# Fitting a minibinder to a mycobacterial SCP domain

The site on this SCP domain-containing protein from Mycobacteriaceae poses a mixed chemical problem. A glycine-rich strand offers backbone hydrogen bonds but little side chain to grip, while the helices and loops around it intersperse hydrophobic residues with polar and acidic ones. A binder must cover the greasy surface without leaving polar groups buried and unpaired.

All structures and rankings here come from computational prediction, and none has been confirmed by experiment.

Target sequence: MTAGLLFGAPATALADPDQTLVDLVNEQRAKNGCGPVTPNPQLLTAAQRHADDYASLKTTDHAGSDSSTIASRVRDTGYKAGLAGEIMGGFGLNTDFPTRPDLINGWLNSPGHKKTMLDCRYTEIGMATAEATLQGDQYPTTFAVGVFAKPLNLPPGQ

Starting minibinder: MVKNFSLEELLEKVREGLRRGEEEFMVSTRIEFEDPKISVLVRRAVALAVIKEVEKEAEVEKAGVVYLFGGDDPAATDLSIFVKRKKS

In the starting model, the binder's second strand pairs with target M88 and G90. Its second helix lies against target L57, T60 and L93, and its third strand reaches target F97, D102 and S110. Each mutant is made from, and compared with, the incumbent, the best design so far. Substitutions always refer to the binder.

## 1. R43S+G70I

R43S+G70I ranks lower than the starting design. Serine gives up the arginine's contact with target T60. Isoleucine touches target H113, but the glycine's backbone hydrogen bond to target H62 disappears, and neighbouring binder F69 unpairs from target M88. A branched residue may distort the end of the strand, though either substitution could be responsible.

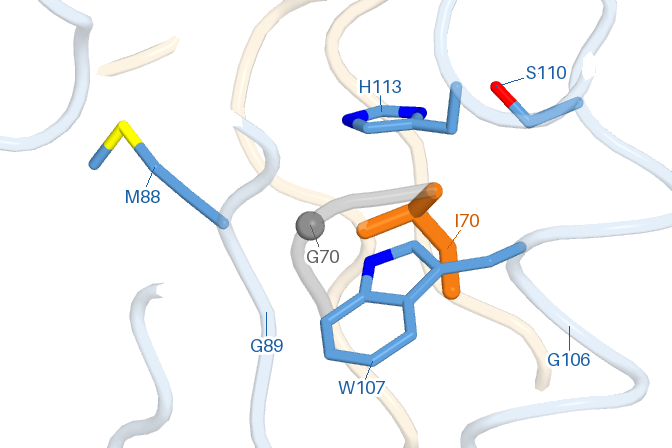
G70I near target M88, W107 and H113, with the old binder overlaid on the new pose; the old residue is gray, the new one orange and target residues blue. Dashes in these pictures mark polar contacts in a single prediction; the description keeps to bonds found in a majority of the models.

## 2. L48K+Y67F

With L48K+Y67F the ranking is essentially unchanged, and the starting design stays. Lysine exchanges packing against target L93 for a salt bridge to target D137. Phenylalanine keeps the backbone bond to target G90 and picks up L93 itself, so losses and gains plausibly cancel.

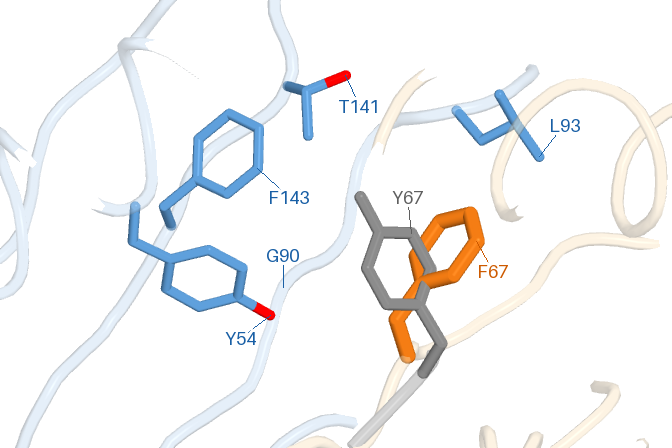
Y67F beside target Y54, G90 and L93.

## 3. L41M+V65Y+G71R

The mutant L41M+V65Y+G71R ranks lower. Methionine loses the leucine's contact with target L57, tyrosine settles against target G92, and arginine finds no lasting partner. The binder also shifts, breaking the hydrogen bond from its D78 to target S110. The bulky tyrosine may drive that movement, but it is not tested alone.

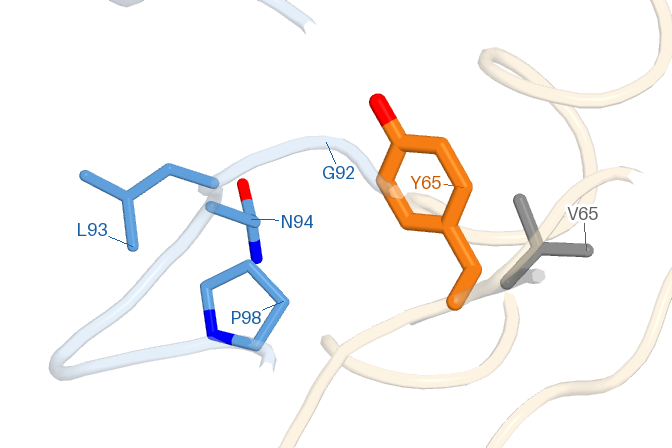
V65Y with target G92, L93, N94 and P98.

## 4. R30N+A63I+F69L

R30N+A63I+F69L ranks below the incumbent. Leucine reproduces the phenylalanine's contacts, including target Y54, T60 and M88, and position 63 still only grazes target F97. Asparagine loses a marginal contact with target P111. Elsewhere, binder V65 gains a backbone bond to target G92, while binder V66 leaves target P98 and binder D78 loses its bond to target S110. No single cause stands out.

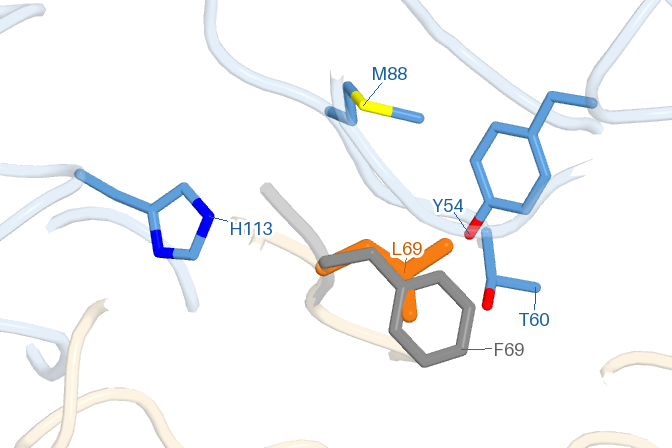
F69L among target Y54, T60, M88 and H113.

## 5. Y67M+F69M

Y67M+F69M ranks higher and becomes the incumbent. Binder M67 retains the backbone bond to target G90. Binder M69 still meets target Y54, T60 and H113, but neither packs nor pairs with target M88. Flexible methionines may fit this stretch more easily than rigid rings, although the contacts alone do not explain the gain.

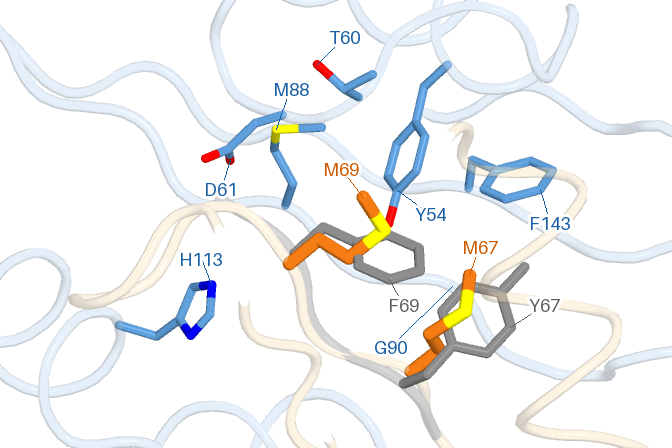
Y67M and F69M with target Y54, T60, M88, G90 and H113.

## 6. S39G+L68F

S39G+L68F ranks far lower than the new incumbent. Position 39 remains peripheral, near target T60. Where leucine rests on target G106 and W107, phenylalanine also reaches target G89, L103 and H113. More contact need not mean a better fit: the ring may crowd the space between the target's strand and helix, while glycine may loosen the binder's loop.

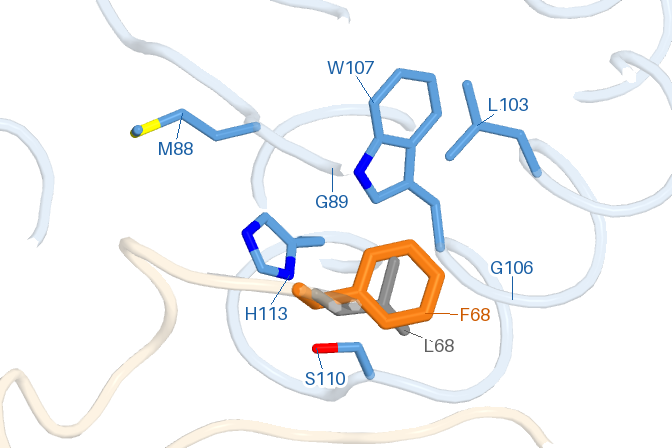
L68F amid target G89, L103, G106, W107 and H113.

## 7. G64K+M67Y+L68F

For G64K+M67Y+L68F, the rank is far lower. Lysine gains packing with target F97 and a salt bridge to target D102. Phenylalanine again spreads beyond the leucine's footprint, and tyrosine touches target L93 but loses the backbone bond to target G90. Since tyrosine makes that bond in the starting design, its new neighbours, perhaps the ring at 68, probably disturb the pairing.

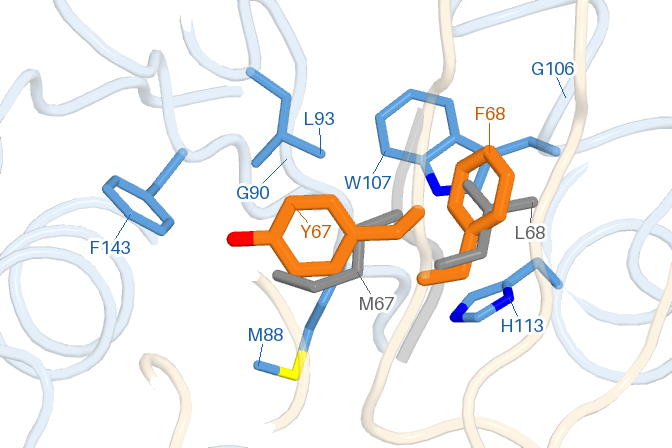
L68F and M67Y near target G90, L93, G106 and W107.

## 8. K37Y+I38H+S80H

K37Y+I38H+S80H ranks lower. Both loop positions merely brush target T60, before and after. Histidine 80 reaches further than serine, bonding to the backbone of target G106 and leaning on target N109. Meanwhile binder V66 and D78 lose packing against target P98 and S110 respectively, so the added bulk may unsettle existing contacts.

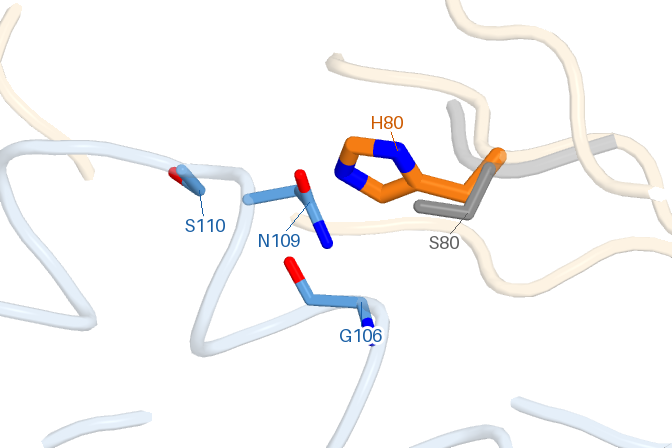
S80H beside target G106, N109 and S110.

## 9. I38V+L68F+M69N

Combining I38V+L68F+M69N gives a lower rank. Valine stays peripheral, and phenylalanine adds target H113 to the leucine's contacts. Asparagine replaces the methionine's packing against target Y54 with a hydrogen bond, while binder V66 loses target D102. The drop is smaller than in the earlier L68F mutants, but their shared direction suggests that leucine fits better.

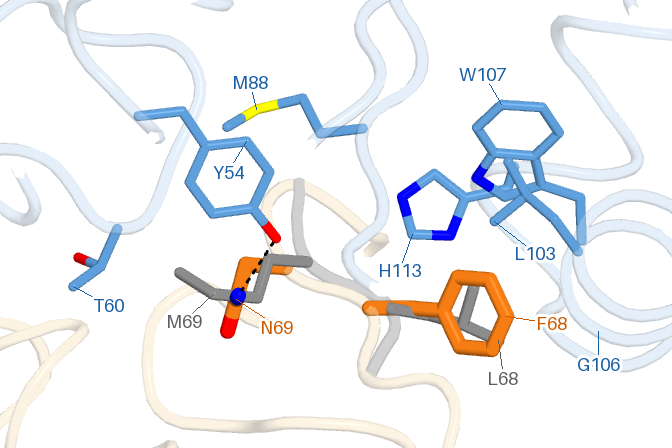
L68F and M69N with target Y54, T60, W107 and H113.

## 10. V40I+L41F

V40I+L41F ranks lower than the incumbent. Binder V40 nestles among target Y54, L57, T60 and F143, whereas isoleucine keeps only Y54 and L57. Phenylalanine at 41 touches target L57 just as leucine does. Larger hydrophobic groups find no additional partners here, which suggests that valine already fills the available room.

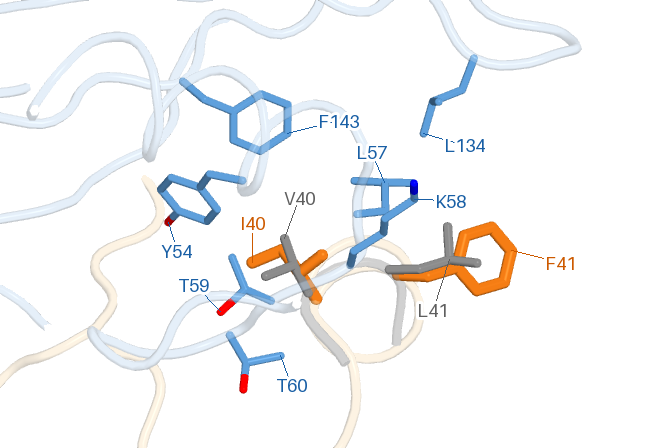
V40I and L41F near target Y54, L57, T60 and F143.

## 11. R30Y+F82Y

The pair R30Y+F82Y ranks far lower. Tyrosine 82 keeps the phenylalanine's packing with target P98 and D102, adds target F97, and hydrogen bonds to target N105 and the D102 backbone. Position 30 loses its glancing contact with target P111, and binder K84 leaves target F97. These modest losses do not readily explain so large a fall.

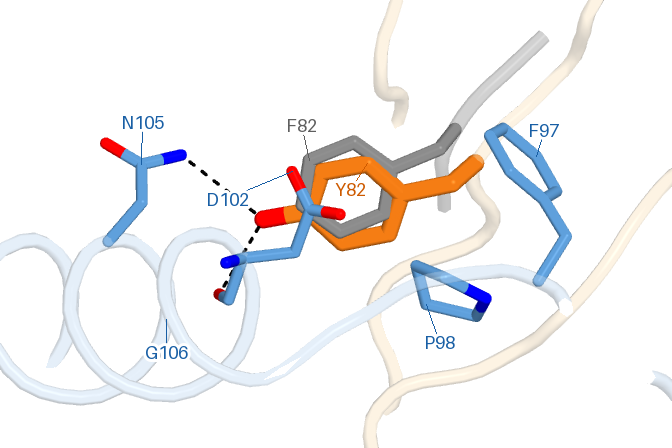
F82Y with target F97, P98, D102 and N105.

## 12. E24Y+F82Y

E24Y+F82Y ranks higher, and both substitutions are carried forward. Glutamate 24 has no stable partner, but tyrosine there lies against target F97. Tyrosine 82 also adds F97, and hydrogen bonds to target D102 and N105, as suits a hydroxyl-bearing ring at the polar rim of a hydrophobic patch. The salt bridge from binder K62 to target D96 is lost. Because the previous mutant shares F82Y, the contrast points to a benefit from E24Y, a cost from R30Y, or both.

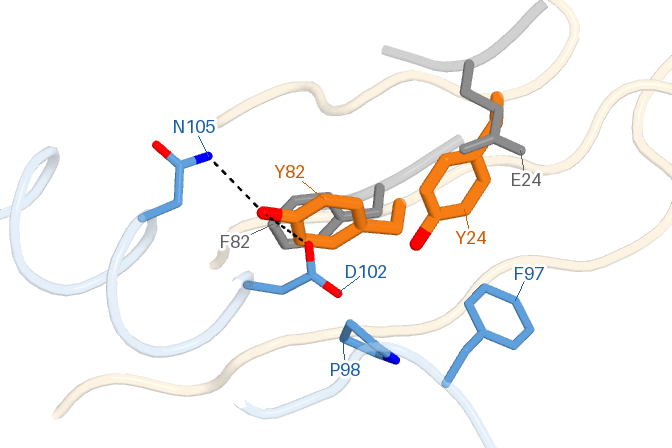
E24Y and F82Y around target F97, P98, D102 and N105.

## 13. V40L+L41A+D78S

V40L+L41A+D78S ranks far below the incumbent. Leucine 40 reaches target T60 and F143 but gives up target Y54 and the backbone bond to target T59. Alanine loses both packing and backbone bonding with target L57, and serine fails to keep the aspartate's bond to target S110. The binder shifts, plausibly because separate anchors are released together.

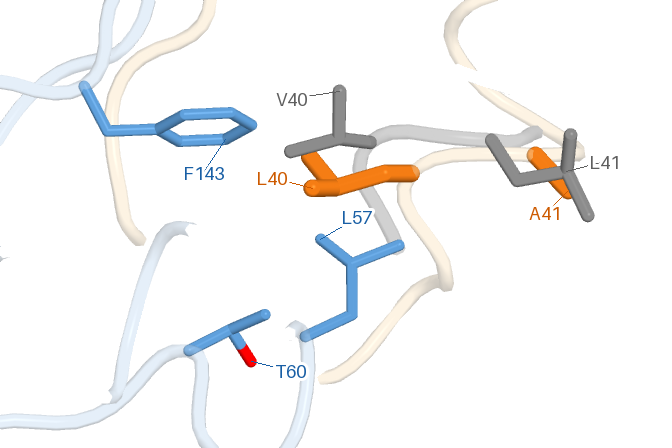
V40L and L41A near target L57, T60 and F143, with the old binder overlaid on the new pose.

## 14. K37N+V66K+G70K

With K37N+V66K+G70K, the design ranks far lower. The prediction cannot place the binder reliably, so new contacts cannot be read. In the incumbent, K37 is peripheral, V66 sits against target P98, D102 and L103, and the G70 backbone bonds to target H62. Burying a charge at 66 is a likely penalty, and replacing the glycine may add to it.

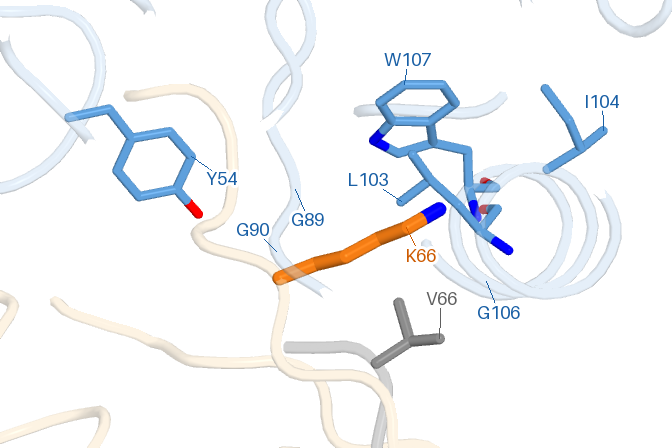
V66K overlaid on the earlier design's pose, near target G89, G90, L103 and W107.

## 15. L48A+D78G

L48A+D78G ranks far lower. Both substitutions trim a side chain, removing the leucine's packing against target L93 and the aspartate's hydrogen bond to target S110. The effects seem to spread: despite new contacts elsewhere, binder Y24 leaves target F97, and binder V40 loses target Y54 and T59. The cost cannot be divided between the two truncations.

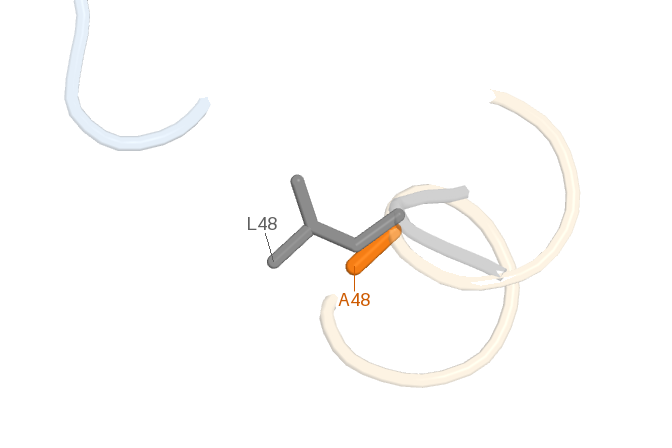
L48A with the old binder overlaid on the new pose and no target residue near enough to draw.

## 16. L41K+V42D+M69V

L41K+V42D+M69V ranks higher and takes over as incumbent. Lysine preserves the leucine's backbone bond and packing with target L57, presumably using its aliphatic stem, and position 42 stays out of the interface. Valine 69 trades target Y54 and T60 for target D61 while keeping its backbone bond to target H113. Binder V40 and R43 now engage target T60, perhaps using room left by the shorter side chain, though the gain belongs to the whole set.

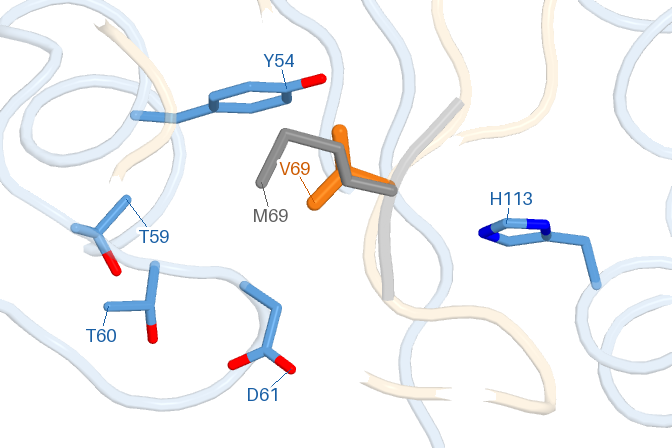
M69V among target Y54, T60, D61 and H113.

## 17. D72S+Y82H

The mutant D72S+Y82H ranks lower. Position 72 remains marginal, near target G112. Histidine keeps target F97 but loses the tyrosine's packing with target P98 and D102 and its bonds to target D102 and N105. The binder moves, its Y24 leaving target F97, which suggests that the smaller ring cannot span this patch.

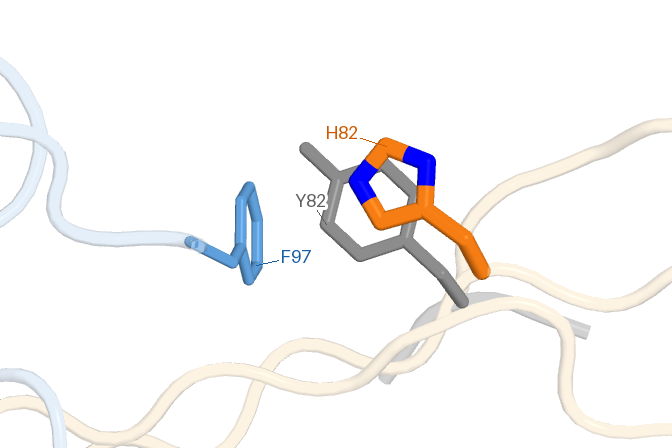
Y82H beside target F97, with the old binder overlaid on the new pose.

## What this target wants

The best design is mutant 16, which carries E24Y+L41K+V42D+Y67M+F69V+F82Y relative to the start. It ranks far higher than the starting design, and its interface is predicted with confidence.

Final sequence: MVKNFSLEELLEKVREGLRRGEEYFMVSTRIEFEDPKISVKDRRAVALAVIKEVEKEAEVEKAGVVMLVGGDDPAATDLSIYVKRKKS

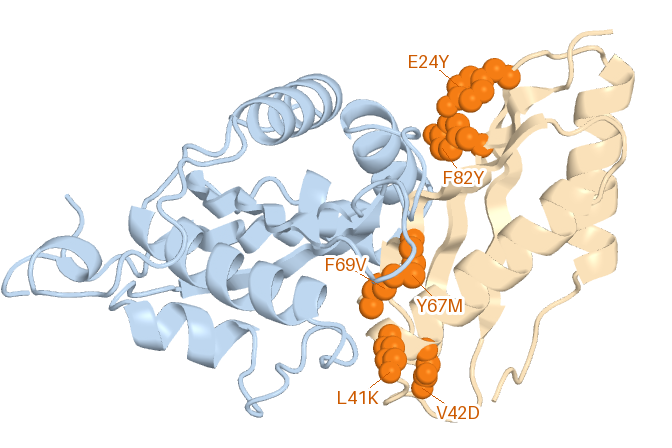
The final complex, with the target pale blue, the binder pale orange and side chains that differ from the start as orange spheres.

The predictions favor a central binder strand with nonaromatic hydrophobic side chains: V66 against target P98 and L103, M67 paired with target G90, and L68 on target G106 and W107. At its end, compact V69 and G70 offer backbone hydrogen bonds to target H113 and H62.

On one flank, they favor binder Y24 and Y82 against target F97, with Y82 also bonding to target D102 and N105, and binder D78 bonding to target S110. On the other, they favor valine at 40 against target Y54 and a side chain at 41 that reaches target L57, as leucine and lysine do. Binder L48 covers target L93, and binder R44 pairs with target D137.

The lower-ranking designs argue against phenylalanine at 68, lysine at 66, larger residues at 40 or 70, truncation at 48 or 78, histidine at 82, and replacing binder R30. Each warning is an inference from combined substitutions. Across them, preserving the fit of the existing anchors appears to matter more to predicted binding than adding contacts.